Engineer: How does a binder cover a site where oily side chains lie among amides and charged groups, spread over helices and loops? The target is a probable Fe(2+)-trafficking protein from Pseudomonadota: MGRIVNCIKLKRELAGLDNIPYPGLLGERIFNNVSKEAWQEWINIQTRLINENRLNLADQKSREFLKNKMETFLFEDQNIEIDGYTPLSND

The starting binder is a nanobody: EVQLVESGGGLVQPGGSLTLSCAASGFTFDVSDMAWYRQAPGKKRELVAYIFSYGLAFYMDSVKGRFTISRDNAKNSVYLQMNSLRAEDTAVYYCAKLVMFDDDVDPGADWYWGQGTLVTVSS

A model of the two together, with the target as the first chain:
């Protein structure tokens, strides 16, 4: 049935995508490291970004903007040392 | 070779409907983003609707609620259902395929284009 990946975004073993969703090395990285669930979350975020920023998908800059946001969303959490950098509320 | 063949254009009265079809070949259709563009006389070619390979669709504001883009990956086809047509929708409509890293194409092009199909909305 489905394949299992160690989802880099959600940080657990989850069902992976059925097909490579993006061309080139980035597409392979997503296919191997991003779950179907995380990809669907990205698709929802992408929809909001397009609508809220009134992006023209004919414009290469708009497509580059979306690509950059995708990479940040999917792979931003590569640094997982949150405990050392989040101060406790003391006030 | 990428080939995009549009059909379904014609003369229609205001308020009428048409369905445009685009038969695609020469590339891996089911991982390719597709679009419909149009060009009215004396105007720039403009994006009408965009559909991601996975089916999510977006539209220019003036056609939202009236036009629907769809795809059938089993038939390598893209469709544009146009309802409530207006004189302002008169244009040559082009099926378009987004150029991707994997495409065997000349540098510098963002889109492959079909030859177009004329839609005339007139009383």
């Amino acid at each position: 049935m489905g394949r299992i990946v160690n989802c880099i975004k959600l940080k657990r073993e989850l069902a992976g995508l059925d097909n490579i969703p993006y061309p080139g090395l980035l597409g392979e990285r997503i296919f191997n490291n991003v779950s179907k669930e995380a990809w669907q979350e990205w698709i929802n975020i992408q929809t909001r970004l397009i609508n809220e920023n009134r992006l023209n998908l004919a414009d290469q800059k708009s497509r580059e903007f979306l690509k950059n946001k995708m990479e940040t969303f999917l792979f931003e959490d590569q640094n997982i040392e949150i405990d050392g950098y989040t101060p406790l509320s003391n006030d | 070779e990428v080939q995009l063949v549009e059909s379904g254009g014609g003369l229609v009265q205001p308020g009428g409907s048409l369905t445009l079809s685009c038969a695609a070949s020469g590339f891996t259709f089911d991982v390719s983003d597709m679009a419909w563009y149009r060009q009215a006389p004396g105007k720039k070619r403009e994006l009408v609707a965009y559909i991601f390979s996975y089916g999510l669709a977006f539209y220019m504001d003036s056609v939202k609620g009236r036009f629907t883009i769809s795809r059938d990956n089993a038939k390598n086809s893209v469709y544009l259902q146009m309802n409530s047509l207006r004189a302002e929708d008169t244009a040559v409509y082009y099926c378009a395929k987004l150029v991707m890293f994997d495409d065997d194409v000349d540098p510098g092009a963002d889109w492959y284009w079909g030859q177009g199909t004329l839609v005339t909305v007139s009383s």

Analyst: It has to bury nonpolar surface without stranding polar groups away from water. Every structure here is modeled, and every verdict on binding is a prediction, not a measurement. Numbering runs sequentially along each chain, without an antibody scheme.

Engineer: The binder's Tyr50, in CDR2, rests against the target's Leu57. Does Y50R reduce the hold?

Analyst: Yes, the predicted hold is greatly reduced, and no reliable bound arrangement emerges. A charged, flexible arginine is probably a poor partner for leucine.

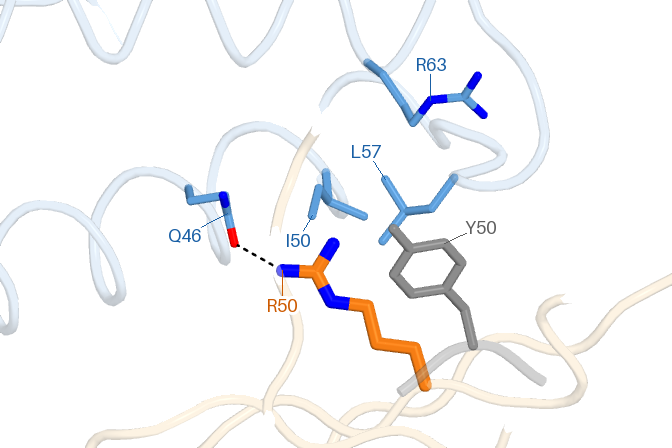
Y50R, with the old side chain gray, the new one orange, and target residues Gln46, Ile50, Leu57 and Arg63 blue. Throughout, dashed lines are the polar contacts of just the one model drawn; a bond that most other predictions lack is treated as absent in the text.

Engineer: Suppose D110W is introduced in CDR3, where Asp110 forms a salt bridge with the target's Arg63. What happens?

Analyst: Binding would probably weaken sharply. The binder's placement becomes uncertain, plausibly because tryptophan removes the charge pairing and demands much more room.

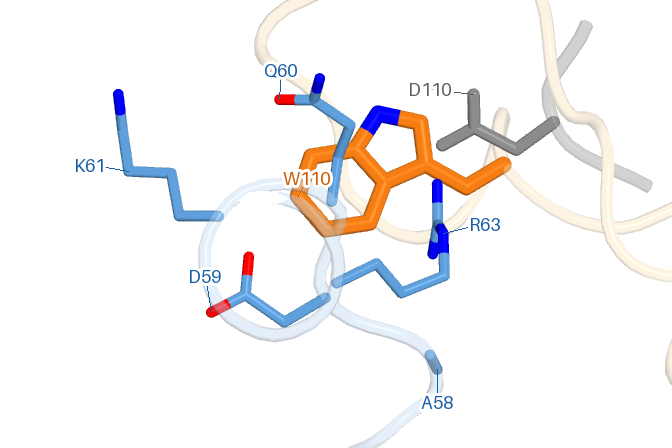
D110W beside target residues Ala58, Gln60 and Arg63.

Engineer: Explain what Y50L does, back at the tyrosine that meets the target's Leu57.

Analyst: It severely impairs predicted binding and leaves no trustworthy complex. Since both leucine and arginine fall short, the position seems to need the ring's shape or reach, beyond mere oiliness.

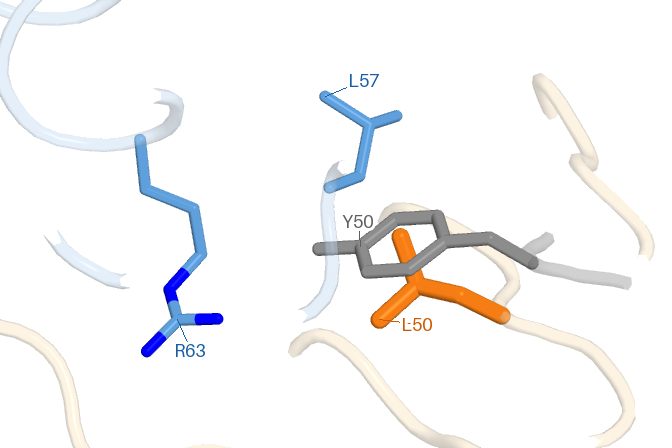
Y50L with target residues Leu57 and Arg63.

Engineer: Phe58 in CDR2 lies against the target's Thr47, Ile50 and Leu57. Does F58L loosen the hold?

Analyst: Yes, the modeled hold is reduced, though less drastically. The docking is unsettled, but a smaller leucine may cover this patch less fully.

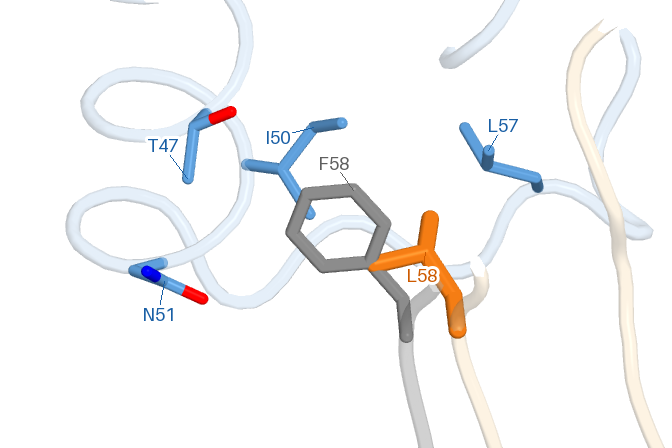
F58L among target residues Thr47, Ile50, Asn51 and Leu57.

Engineer: Phe101 in CDR3 has no consistent partner on the target. What would F101D do?

Analyst: Binding would likely improve, making this the best design so far. Aspartate has no consistent partner either, so contacts don't explain the gain. It may suit an exposed position better, or feel the target's nearby Lys67.

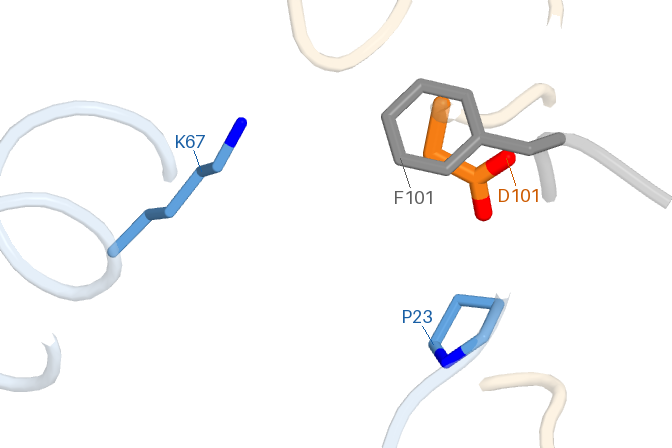
F101D with target residues Pro23 and Lys67.

Engineer: With F101D carried forward, explain Y54W/D101Y/A109Y. Tyr54 in CDR2 touches the target's Trp39 and Ile43 and hydrogen-bonds to its Gln46. In CDR3, Asp101 is unpartnered and Ala109 meets the target's Gln60.

Analyst: Together they badly impair predicted binding, with no dependable fit. Tryptophan lacks the hydroxyl that probably bonds to Gln46, but all three mutations add bulk, and none can be blamed alone.

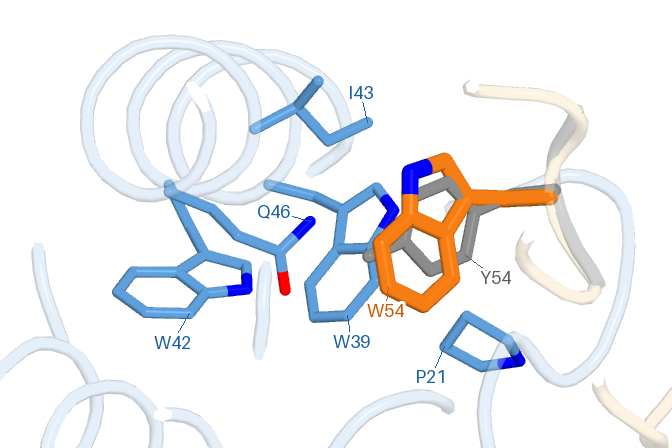
Y54W, overlaid on the earlier design's pose, with target residues Trp39, Ile43 and Gln46.

Engineer: Met100 in CDR3 contacts the target's Tyr22 and Pro23. Does M100D reduce the hold?

Analyst: No, the predicted hold is about the same, and the mutation is not kept. Asp100 touches only Pro23, while the binder's Asp101 and Asp110 gain salt bridges to the target's Lys67 and Arg63, respectively, relative to the best design so far. These may offset the lost packing.

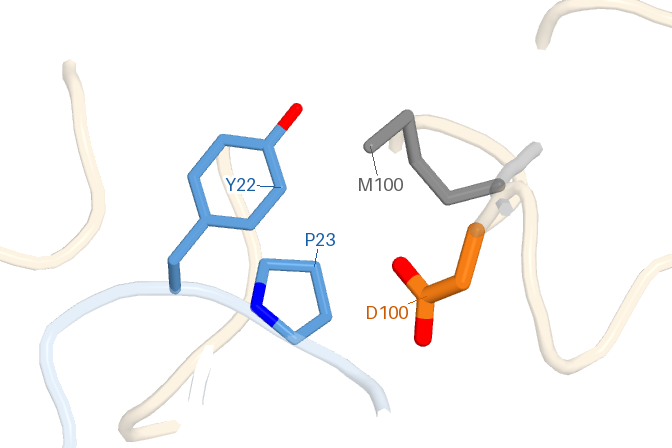
M100D beside target residues Tyr22 and Pro23.

Engineer: Suppose V31A/Y54E/D106Y is introduced. Val31 in CDR1 touches the target's Ile20 and Pro23, Tyr54 engages its Trp39, Ile43 and Gln46, and Asp106 in CDR3 makes no lasting contact.

Analyst: Binding would probably weaken greatly, and the complex is poorly defined. Trimming valine and putting a charge beside nonpolar residues could both cost something, though the three effects cannot be separated.

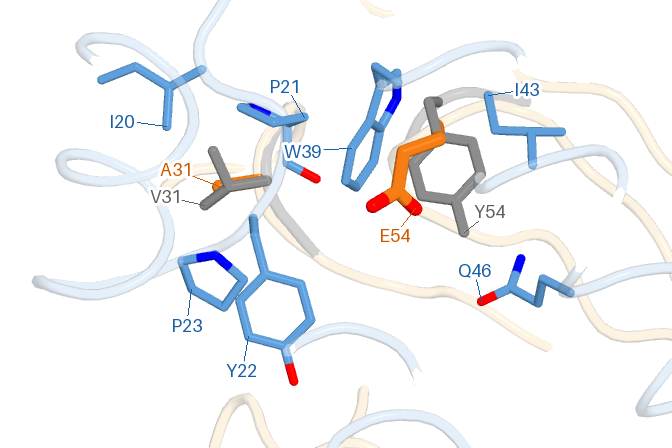
Y54E and V31A, overlaid on the earlier design's pose, with target residues including Ile20, Pro23, Trp39 and Gln46.

Engineer: Explain what L56K does. Leu56 in CDR2 only grazes the target's Ile43, Gln46 and Thr47.

Analyst: It strongly impairs modeled binding, leaving no credible placement. Such light contacts don't account for so large a loss. Perhaps lysine's charge is hard to accommodate against this helix.

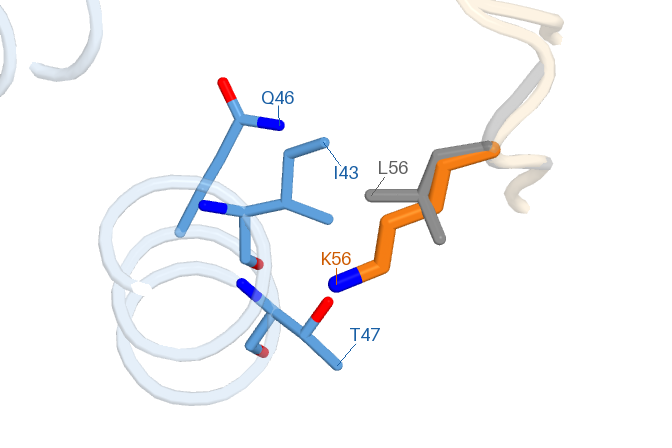
L56K, overlaid on the earlier design's pose, with target residues Ile43, Gln46 and Thr47.

Engineer: Does S53F/Y54N/M100W reduce the hold? Ser53 in CDR2 hydrogen-bonds to the target's Pro21 backbone, Tyr54 meets its Trp39, Ile43 and Gln46, and Met100 its Tyr22 and Pro23.

Analyst: Yes, the predicted hold falls steeply, with no clear binding geometry. Phenylalanine cannot make serine's side-chain hydrogen bond, asparagine lacks a ring, and tryptophan may crowd the target's loop. Any of these could contribute.

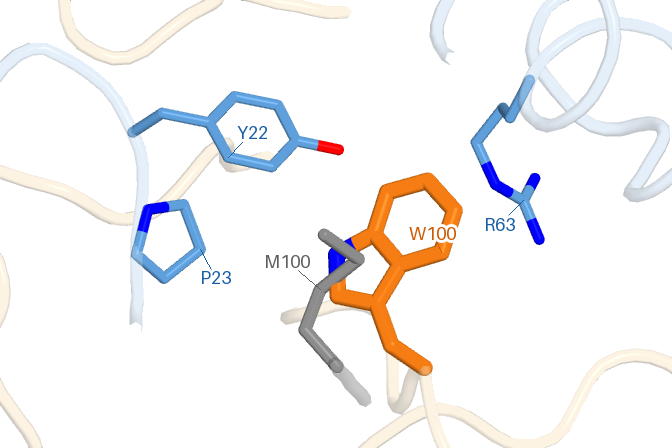
M100W, overlaid on the earlier design's pose, with target residues Tyr22, Pro23 and Arg63.

Engineer: Phe52 in CDR2 nestles among the target's Gln46, Ile50 and Leu57. What would happen with F52I?

Analyst: Binding would probably be far weaker. No convincing complex forms in the model, perhaps because a short, branched side chain cannot span those residues as a flat ring does.

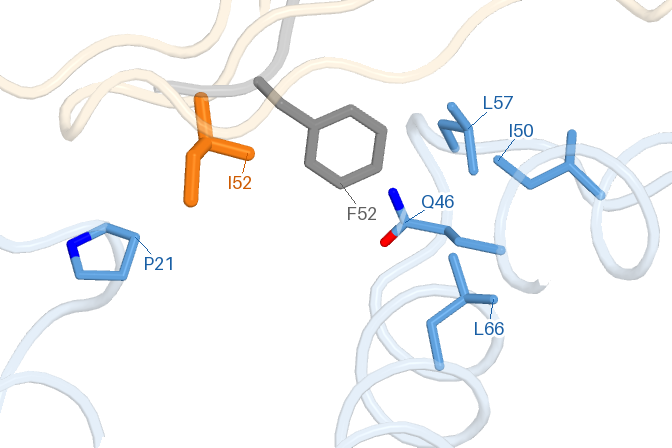
F52I with target residues Gln46, Ile50, Leu57 and Leu66.

Engineer: Explain F52W/M100D/A109E. It replaces that same phenylalanine, along with Met100 against the target's Tyr22 and Pro23, and Ala109 against its Gln60.

Analyst: It enhances predicted binding, and all three mutations join the best design so far. Trp52 keeps the same three partners, Asp100 keeps Pro23, and Glu109 has no stable contact. The binder's Met60 now meets the target's Asn56, and Asp110 settles against its Gln60 and Arg63, while the binder's Phe58 loses Thr47. The larger ring may fill the space better, but its effect is not isolated, and M100D alone changes little.

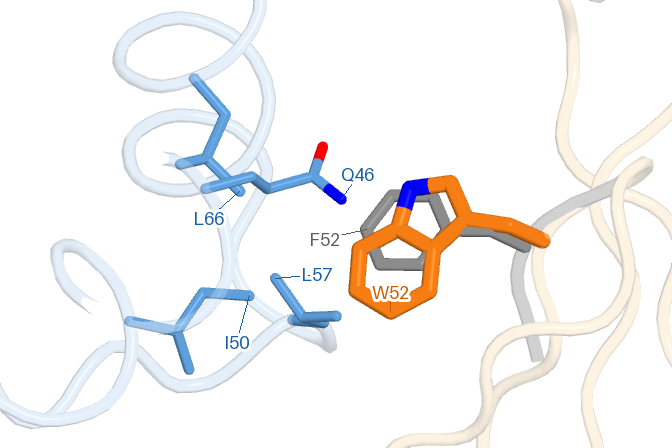
F52W with target residues Gln46, Ile50, Leu57 and Leu66.

Engineer: Asp110 now touches the target's Gln60 and Arg63, with a salt bridge to the latter. Does D110E reduce the hold?

Analyst: No, the computed hold is essentially unaffected, and aspartate stays. Glutamate loses the packing against Arg63 but retains the salt bridge and the Gln60 contact, suggesting that charge matters more than length.

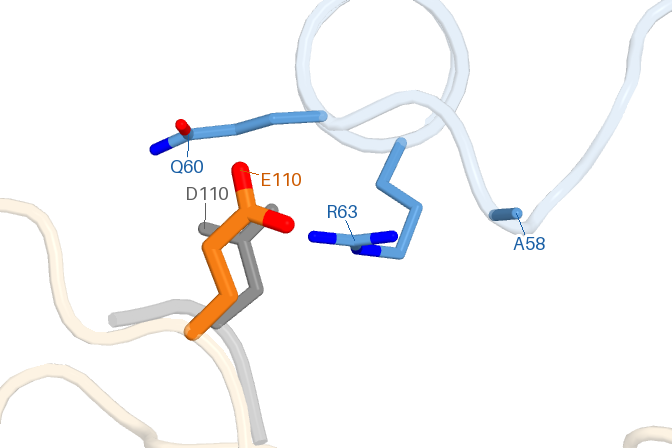
D110E beside target residues Ala58, Gln60 and Arg63.

Engineer: Suppose V31T is introduced where valine leans on the target's Ile20 and Pro23.

Analyst: Little change is expected, so valine stays. Threonine keeps both contacts and adds the target's Tyr22, while the binder's Tyr54 picks up the target's Pro21. Its similar branched shape probably lets it stand in.

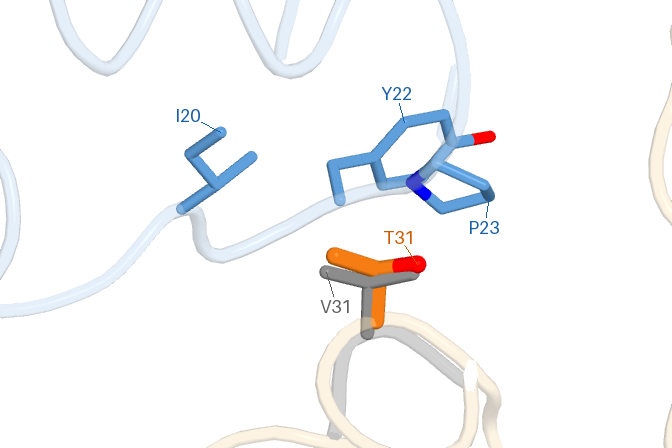
V31T with target residues Ile20, Tyr22 and Pro23.

Engineer: Explain what D110H does at the aspartate that meets the target's Gln60 and pairs with its Arg63.

Analyst: It heavily impairs predicted binding. Histidine makes no persistent contact with the target. With glutamate tolerated and both tryptophan and histidine costly, negative charge is the likely requirement.

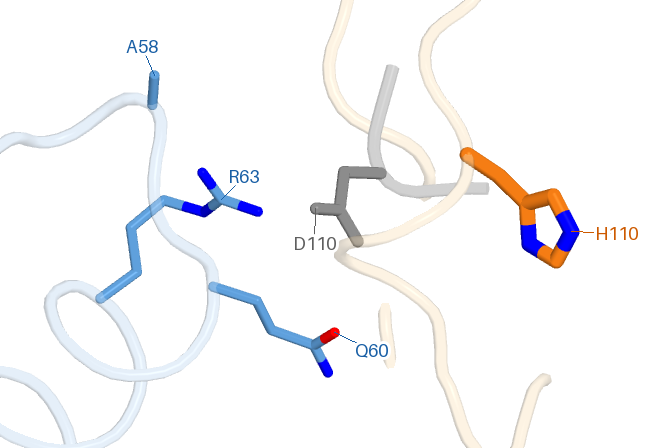
D110H beside target residues Ala58, Gln60 and Arg63.

Engineer: Asp102 in CDR3 just brushes the target's Gly24 and Leu25. Does D102N reduce the hold?

Analyst: No, the predicted hold becomes firmer, and the mutation is kept. Asn102 hydrogen-bonds to the backbone of Gly24. Its amide can donate a hydrogen bond, which a charged aspartate side chain cannot, and that probably explains the gain.

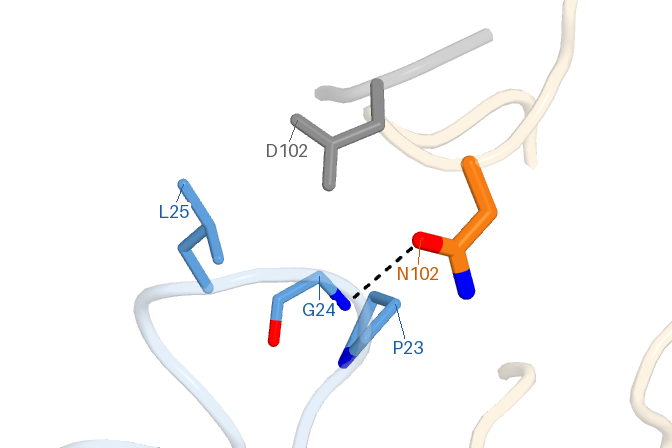
D102N with target residues Pro23, Gly24 and Leu25.

Engineer: Which design ranks highest overall?

Analyst: The one carrying F52W/M100D/F101D/D102N/A109E, which has a confidently modeled interface and is predicted to bind far better than the start: EVQLVESGGGLVQPGGSLTLSCAASGFTFDVSDMAWYRQAPGKKRELVAYIWSYGLAFYMDSVKGRFTISRDNAKNSVYLQMNSLRAEDTAVYYCAKLVDDNDDVDPGEDWYWGQGTLVTVSS

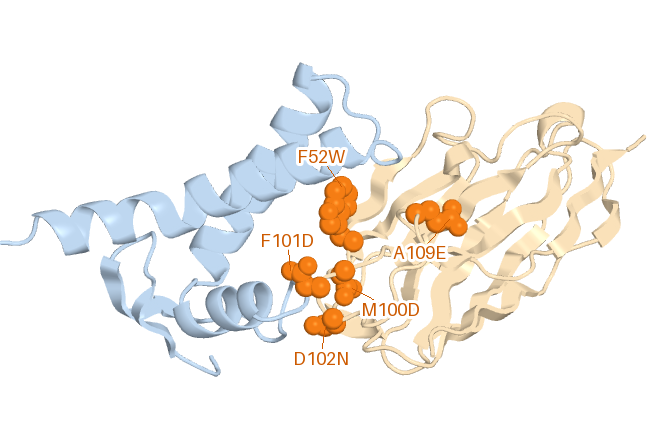
The whole final complex, with the target pale blue, the binder pale orange, and side chains that differ from the start as orange spheres.

Engineer: What does this target want from a binder?

Analyst: The predictions favor an aromatic CDR2 face, with Tyr50, Trp52 and Phe58 gathered around the target's Leu57 and the latter two covering its Ile50. The binder's Tyr54 adds packing and a hydrogen bond to the target's Gln46, though it is only ever mutated alongside other residues. They also favor an acid at binder position 110, facing the target's Arg63, and an amide at 102, facing its Gly24 backbone. Binder position 101 does better with aspartate than phenylalanine, while 31 accepts threonine and 100 accepts aspartate. They disfavor replacing the rings at 50, 52 or 58 with aliphatic side chains, placing a positive charge at 50 or 56, and giving up the negative charge at 110.